# Reading an antibody interface on corrinoid adenosyltransferase

The target is a corrinoid adenosyltransferase from Bacilli, an enzyme that attaches an adenosyl group to vitamin B12 and related molecules. The site combines helical surfaces with a loop and the chain's tail, mixing charged and hydrophobic side chains.

Target sequence: MKVYTKGGDKGKTSLIGGKRVNKGNKRVEAYGTTDEINSQVGLSICEVKELRNSQELVAELTEVQNYLFDCGTDLANVSDEMPFMITSEHIKWLEDRIDGHTEKLPKIERFILPGGNKASCQLHIARTITRRAERAVASLIEEEEIPTDAFKFLNRLSDYFFVVARLANVLGEEEEHFYERSKIVFH

The binder is an antibody Fv, with heavy and light chains each numbered sequentially.

Starting design: VH: EVQLVESGPALVKPTQTLTLTCSFSGFSDPDEVLGVSWIRQPPGKALEWLALISSGDDSDYITYSSSLKTRLTISKDTSKSQVVLTMTNMDPVDTATYYCARDELFEARQDMYLDLWGRGTLVTVSS VL: QPVLTQPPSASGTPGQRVTISCSGSSSNFDDLDISWYQQVPGTAPKLLIYGNYNQASGVPDRFSGSKSATSASLAISGLQSEDEADYYCAAFPFGSSNPHVFGGGTKLTVL

Predicted complex (target, then binder):
């Protein structure tokens, strides 16, 4: 296995399916951003594993890392000759986890600020990087065929990171930070 | 079935106070309606948001369109499944269809949107 | 508070893909989530899209949303005559004096 190739040195990179595109291409940006999310999740796990009763969340985030790798593979696939790895079942899995965690969380009564313990902060960073990846993929909808389930997965994944960032504060017995300037209440 | 229904006068005279009621029906629990907004639409023109009321455990949050806030009052009676809007000093330019709509929360995005609309009621202010 | 700008009209033929744009006046548009409403003439608005991309219950898959840092779009694929309507983008600008903001609307004509 090579650590590097010289093909990218000319400002072009290979995508799955044999096409070469400029590194500034929005598809290449979306793929590279999934790698960035995955690295951030890895850092988040380092913090989450120090929390009480965190074993299931660590295993869950590890599975998310596997799915992010598959998601990046799908985003790089321009040929449509290979089946996509991310399917509606992966999106349903995220939705089931979101719902399950939400049942354990206090109801949101006011808007919250990202914050709390380090694990929560790291998961909020993963959330914002995921929103950037979403926007990169969404900008392609008008001009290219995109892997629809990979896009929906990223959309749902940012929601998932919001929920588990709140969960990390609960596991660490840390209070949430409310946006005090908004007086809108939900309950 | 679940719905919101606006009621009120079809015709008002200039300077009169308009009172509109939004009634919820088909809900098993009136507290399912987190928030209600009023929106108006002059004939042939765009939608304009007027007011929002939402309820928490201990209090209501109320906000009004900044341009109309001195003329608007909104209240909620959960026991009657109703929200009431009053608008003072009506003028012919206030002729519009008035809608109530349910405010829904997208928790993970901390965003609100209007997922259920009443059919609207046309209010004409005579000239 | 942000101003949402839409083209006043758009048109297409049955089966075509049509897009309707929505752009924001403020630098904070990137952080806004956009919703889309359909209003068939003579009827109340109906939610199509919330959170930039999510279809409301009962909305056909041929309606989709997209969002960039400076604009949002509603796309309608497989255009049908029943899609002839006014379309509004909207936002909930966090901390703004007016919590609900609507675009000016786009009249879609199916030719």
């Amino acid at each position: 296995m090579k650590v590097y190739t010289k093909g990218g040195d000319k400002g072009k990179t290979s995508l799955i399916g044999g096409k070469r595109v400029n590194k500034g291409n929005k598809r290449v940006e979306a793929y590279g951003t999934t790698d960035e999310i995955n690295s951030q999740v890895g850092l988040s796990i380092c913090e989450v594993k120090e929390l009480r009763n965190s074993q299931e969340l660590v295993a869950e985030l590890t599975e998310v890392q596997n799915y992010l790798f598959d998601c990046g593979t799908d985003l790089a696939n321009v040929s449509d000759e290979m089946p996509f790895m991310i399917t509606s079942e992966h999106i349903k899995w995220l939705e089931d986890r979101i719902d399950g965690h939400t049942e354990k969380l206090p109801k949101i009564e006011r808007f919250i600020l990202p914050g709390g313990n380090k694990a929560s902060c790291q998961l909020h960073i993963a959330r914002t990087i995921t929103r950037r990846a979403e926007r990169a993929v969404a900008s392609l909808i008008e001009e290219e065929e995109i892997p629809t389930d990979a896009f929906k997965f990223l959309n749902r994944l940012s929601d998932y990171f919001f929920v588990v960032a709140r969960l990390a504060n609960v596991l660490g017995e840390e209070e949430e930070h409310f946006y005090e300037r908004s007086k809108i209440v939900f309950h | 079935e679940v719905q919101l229904v606006e009621s009120g006068p079809a015709l008002v005279k200039p300077t009169q106070t308009l009172t509109l009621t939004c009634s919820f029906s088909g809900f098993s629990d009136p507290d399912e309606v987190l928030g209600v907004s009023w929106i108006r639409q002059p004939p042939g023109k765009a939608l304009e948001w007027l007011a929002l009321i939402s309820s928490g455990d201990d209090s209501d949050y109320i906000t009004y369109s900044s341009s109309l806030k001195t003329r608007l009052t909104i209240s909620k009676d959960t026991s009657k499944s109703q929200v009431v809007l009053t608008m003072t000093n009506m003028d012919p330019v206030d002729t519009a269809t008035y809608y109530c709509a349910r405010d829904e929360l997208f928790e993970a995005r901390q965003d609100m949107y209007l997922d259920l609309w009443g059919r609207g009621t046309l209010v004409t202010v005579s000239s | 508070q942000p101003v949402l700008t839409q083209p006043p009209s758009a048109s297409g033929t049955p089966g075509q893909r049509v897009t309707i744009s929505c752009s924001g006046s403020s630098s904070n548009f990137d952080d806004l989530d956009i919703s889309w409403y359909q209003q068939v003439p003579g009827t109340a608005p109906k939610l199509l899209i919330y959170g930039n991309y999510n279809q409301a219950s009962g909305v056909p898959d041929r309606f989709s949303g997209s969002k960039s840092a400076t604009s949002a779009s509603l796309a309608i694929s497989g255009l049908q005559s029943e899609d002839e309507a006014d379309y509004y983008c909207a936002a909930f600008p966090f901390g703004s004096s007016n919590p609900h903001v609507f675009g000016g609307g786009t009249k879609l004509t199916v030719l």

Each trial alters the template, the best design so far. All structures and outcomes come from comparing computer predictions, with nothing measured.

## Trial 1

What does heavy Ala108Asp/light Asn54Thr do?

Result: Computed binding goes down sharply, and no reliable pose emerges. Heavy Ala108, in CDR-H3, rests against target Asp159 and Phe162, so an aspartate would plausibly meet both a like charge and a nonpolar ring. Light Asn54 only grazes the target, but the swaps cannot be judged separately.

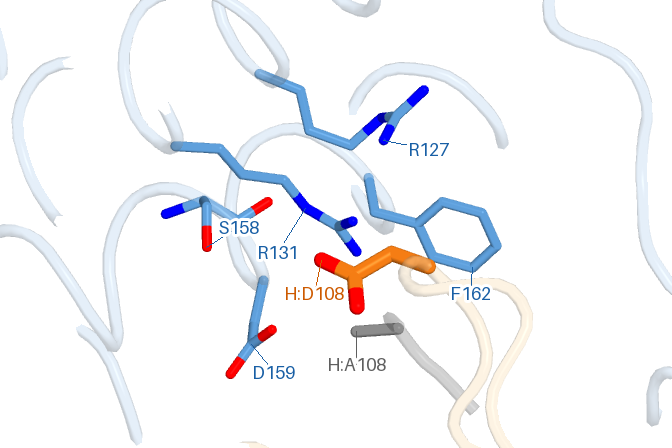
Heavy Ala108Asp near target Asp159 and Phe162, with the old side chain gray, the new one orange and target residues blue. Only one of the repeated predictions is pictured each time, with dashes for its possible hydrogen bonds; the text goes by what most predictions agree on, which may be fewer bonds.

## Trial 2

How does heavy Gly56Pro/Asp57Glu fare in CDR-H2?

Result: The modelled interface deteriorates badly, leaving the placement uncertain. Heavy Gly56 skims target Val185, while heavy Asp57 lies against target His187 and near Glu109. Proline may distort the loop, and glutamate retains the like charge beside Glu109.

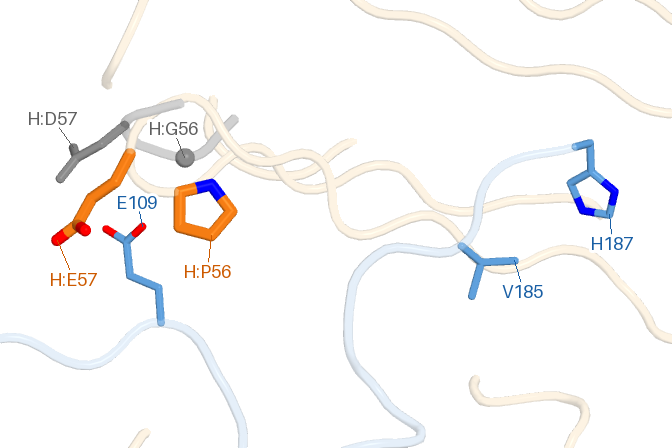
Heavy Gly56Pro/Asp57Glu with target Glu109, Val185 and His187.

## Trial 3

What follows from heavy Leu34Met/Ser54Ala?

Result: This is a far poorer predicted binder, without a dependable pose. Heavy Ser54 hydrogen-bonds to the backbone of target Val185, and alanine lacks the hydroxyl for that job. Heavy Leu34 only brushes target His187, though its swap may also contribute.

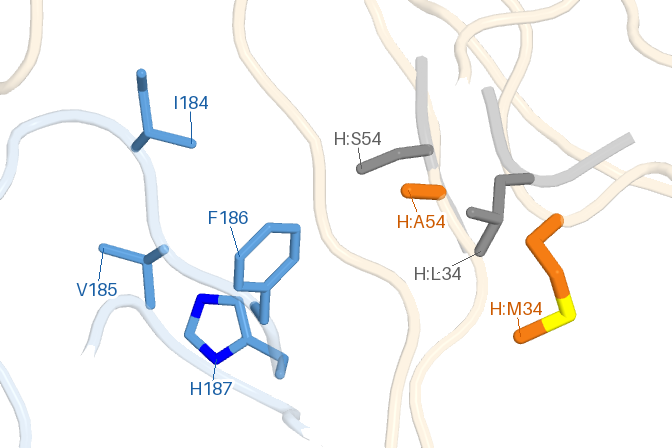
Heavy Leu34Met/Ser54Ala beside the target's tail, Ile184 to His187.

## Trial 4

Now take light Tyr53Pro/Phe92Asp. What happens?

Result: The pair is predicted to impair binding severely, and the complex cannot be confidently modelled. Light Tyr53 covers target Glu134, Ala138, Phe151 and Asn155; light Phe92 sits against target Phe111 and Ile184. Losing both rings probably strips packing from two separate patches.

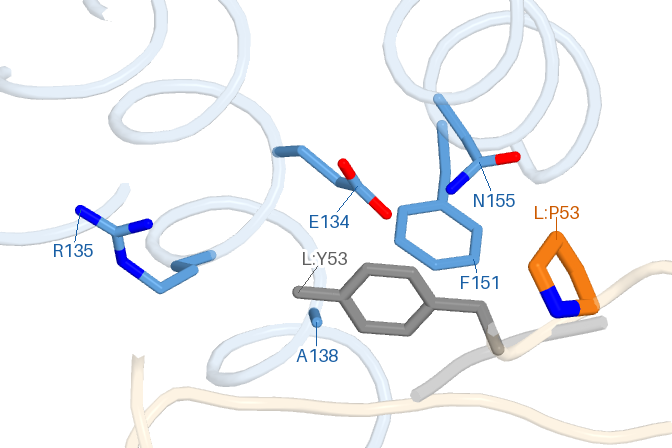
Light Tyr53Pro with target Glu134, Ala138, Phe151 and Asn155.

## Trial 5

Where does heavy Gly35Val/Ala108Tyr lead?

Result: Computed binding goes up, and this becomes the template. Heavy Tyr108 keeps alanine's contacts, reaches target Ile98 and Val163, and hydrogen-bonds to Thr102. A ring tipped with a hydroxyl seems suited to this largely nonpolar hollow. Heavy Val35 just reaches target Val185 and may share the credit.

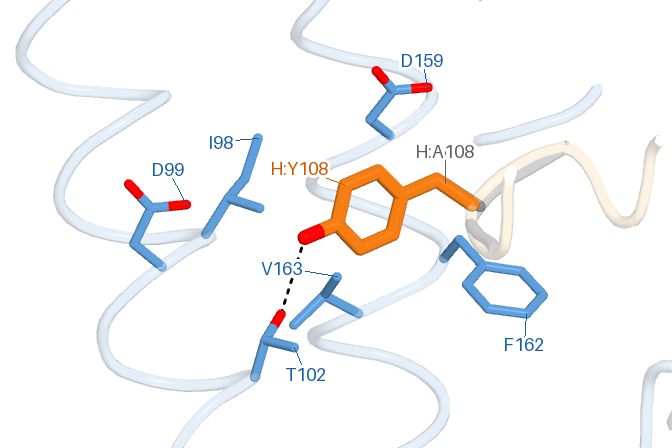
Heavy Ala108Tyr among target Ile98, Thr102, Asp159, Phe162 and Val163.

## Trial 6

What is the effect of heavy Phe106His/light Asp33Ser?

Result: The modelled interface deteriorates. Light Asp33 forms a salt bridge with target Arg131, which the shorter, neutral serine hardly reaches. That loss is the likelier cause, since heavy His106 gives up only a faint contact with target Asp159.

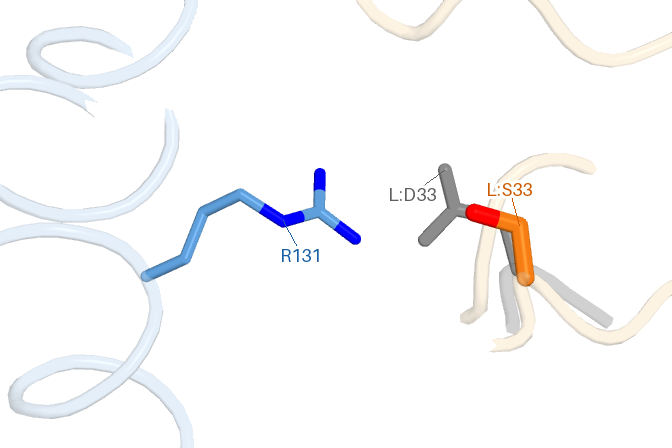
Light Asp33Ser beside target Arg131.

## Trial 7

How about heavy Val35Ala/Leu114Phe?

Result: The design is a poorer predicted binder. Heavy Ala35 loses valine's slight touch on target Val185, and heavy position 114 has no steady target contact either way. Packing by heavy Ser54 and Met112 also disappears, suggesting an indirect effect on loop support.

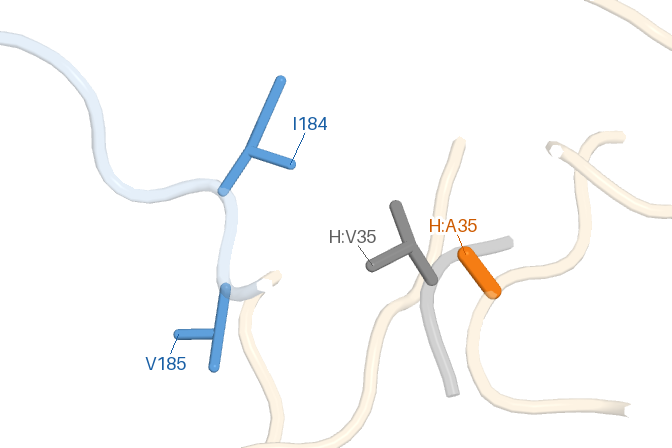
Heavy Val35Ala near target Ile184 and Val185.

## Trial 8

What comes of heavy Val33Phe/Gly56Leu?

Result: These swaps are predicted to improve binding, and both join the template. Heavy Phe33 keeps the packing on target His187 and adds a backbone hydrogen bond. Heavy Leu56 offers a side chain where glycine has none, resting on target Glu109 and Val185. Heavy Tyr61 also gains a hydrogen bond to target Arg110. Together they appear to hold the loop and tail more closely.

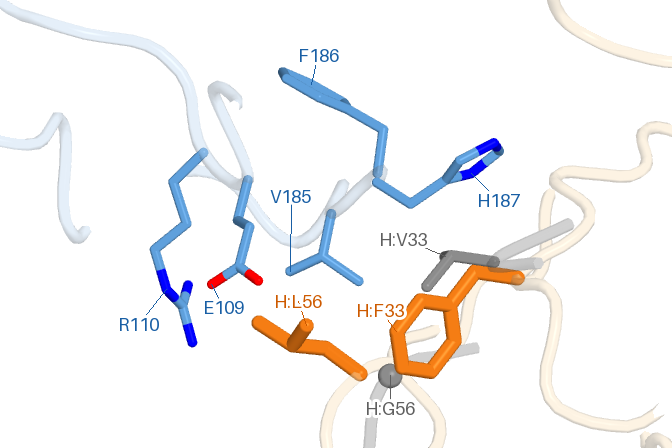
Heavy Val33Phe/Gly56Leu with target Glu109, Arg110, Val185 and His187.

## Trial 9

What does heavy Ser55Leu/light Phe92Tyr bring?

Result: Computed binding goes down steeply, with no trustworthy pose. Light Tyr92 would bring a hydroxyl to the hydrophobic contact with target Phe111 and Ile184. Heavy Leu55 adds bulk where serine just skirts target Val185. Either could cause crowding.

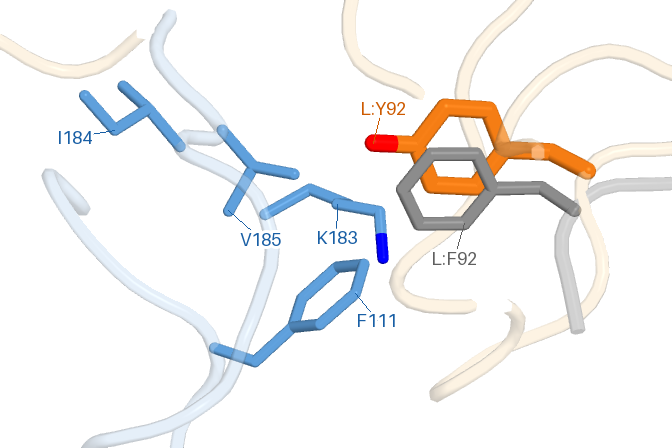
Light Phe92Tyr near target Phe111 and Ile184.

## Trial 10

How does the template respond to light Asp31Lys/Phe94Tyr?

Result: The modelled interface deteriorates greatly. Light Tyr94 packs on target Phe111 and Tyr179 as phenylalanine does, and light position 31 still only grazes target Arg131. Lysine may repel that arginine, and some CDR-H2 packing on the tail is lost, but the contacts do not explain so large a fall.

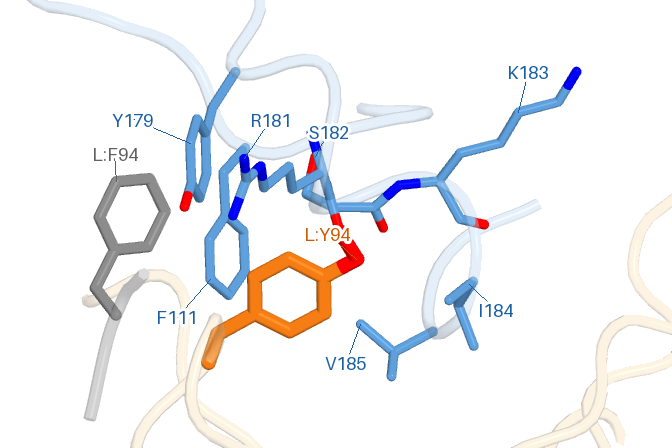
Light Phe94Tyr with target Phe111 and Tyr179.

## Trial 11

What happens with light Asn54Glu/Phe94Arg?

Result: This is a better predicted binder and becomes the template. Where asparagine merely brushes target Arg156, light Glu54 forms a salt bridge with it and hydrogen-bonds to Asn155. Light Arg94 keeps the packing on target Phe111 but loses Tyr179. The new charge pair is a plausible source of the gain, though neither swap is tested alone.

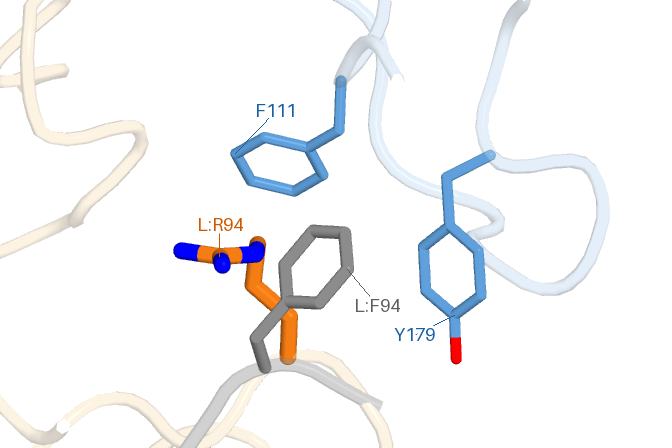
Light Phe94Arg with target Phe111 and Tyr179.

## Trial 12

Consider light Asp30Tyr/Tyr53Asn. What changes?

Result: Computed binding goes down a long way, and the pose shifts. Light Tyr30 gives up aspartate's salt bridge with target Arg135 and spreads onto Glu134, Ala138 and Phe151. Light Asn53 vacates the old ring's patch, and heavy Ser54 loses its bond to target Val185. The relocated ring apparently cannot compensate.

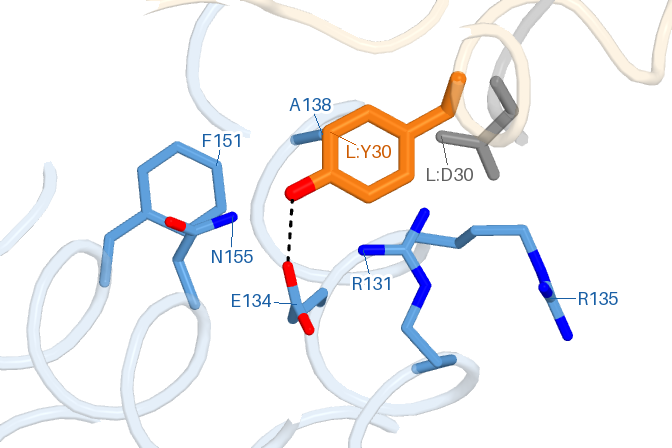
Light Asp30Tyr near target Glu134, Arg135, Ala138 and Phe151, with the old binder laid onto the new pose.

## Trial 13

What do we get from light Asp33Glu/Ser96Pro?

Result: Computed binding is about the same, so the template stays. Light Glu33 preserves the salt bridge with target Arg131, suggesting that charge matters more than length here. Light Pro96 adds only a marginal contact with target Tyr179.

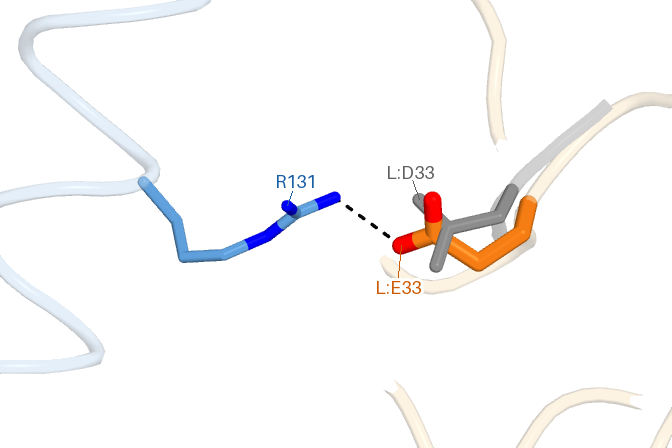
Light Asp33Glu beside target Arg131.

## Trial 14

And what of heavy Asp111Thr/light Asp33Glu?

Result: The modelled interface holds roughly level, and neither swap is kept. Light Glu33 again pairs with target Arg131. Heavy Thr111 skims target Phe111, where aspartate has no steady contact, so this position seems peripheral.

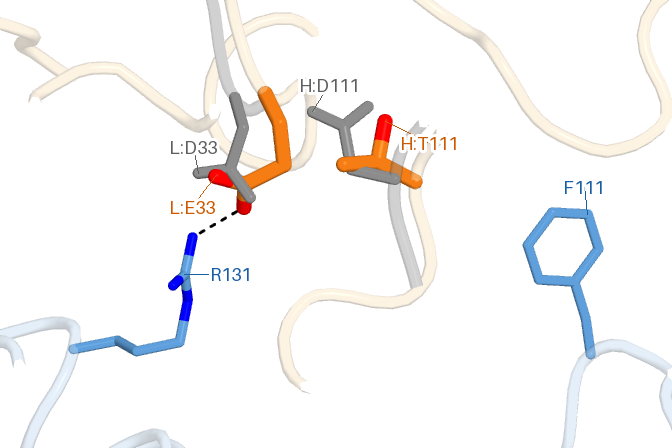
Heavy Asp111Thr/light Asp33Glu with target Phe111 and Arg131.

## Trial 15

How does heavy Ser54Val/Arg109Pro turn out?

Result: The pair is predicted to impair binding drastically, with no settled pose. Despite the nearby positive charge of target Arg131, heavy Arg109 forms salt bridges with Glu134 and Asp159 and hydrogen bonds with Asn155 and Ser158. Proline cannot reproduce that network, and heavy Val54 lacks serine's hydroxyl. Both losses may matter.

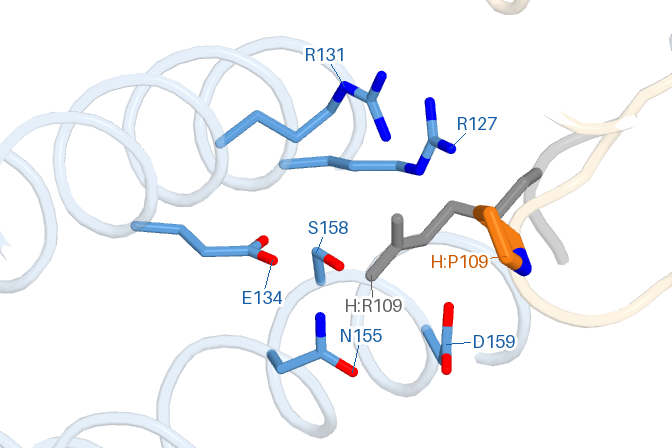
Heavy Arg109Pro among target Arg131, Glu134, Asn155, Ser158 and Asp159.

## What this target wants

The best design comes from trial 11 and carries heavy Val33Phe/Gly35Val/Gly56Leu/Ala108Tyr and light Asn54Glu/Phe94Arg. It is a far better predicted binder than the start, with a confidently modelled interface.

Final design: VH: EVQLVESGPALVKPTQTLTLTCSFSGFSDPDEFLVVSWIRQPPGKALEWLALISSLDDSDYITYSSSLKTRLTISKDTSKSQVVLTMTNMDPVDTATYYCARDELFEYRQDMYLDLWGRGTLVTVSS VL: QPVLTQPPSASGTPGQRVTISCSGSSSNFDDLDISWYQQVPGTAPKLLIYGNYEQASGVPDRFSGSKSATSASLAISGLQSEDEADYYCAAFPRGSSNPHVFGGGTKLTVL

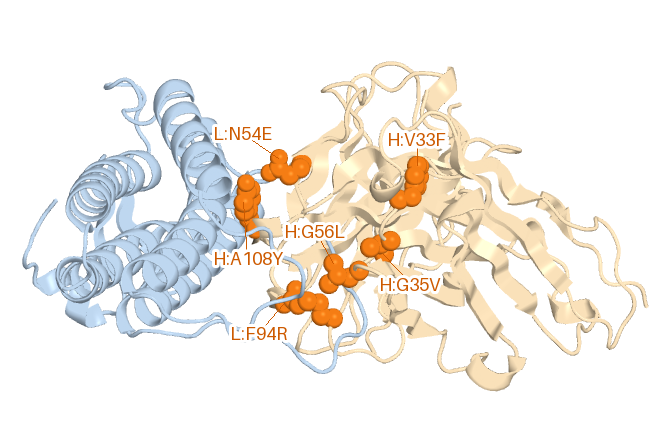
The final complex, target pale blue and binder pale orange, with side chains that differ from the start as orange spheres.

Because the swaps come in pairs, single-position preferences remain inferences. In CDR-H3, the predictions favor heavy Tyr108 in the hollow by target Ile98 and Phe162, heavy Arg109 between target Glu134 and Asp159, and heavy Gln110 bonded to the backbone of target Ile112. Along the tail, they favor a small hydroxyl at heavy 54 and nonpolar side chains at heavy 33, 35 and 56.

On the light chain, they favor acids at 30, 33 and 54, facing target Arg135, Arg131 and Arg156, with aspartate or glutamate serving at 33. Tyr53 and Phe92 supply aromatic packing, while 94 accepts arginine.

They disfavor removing those charge pairs or rings, placing an acid at heavy 108, adding a hydroxyl at light 92, and putting proline at heavy 56, heavy 109 or light 53.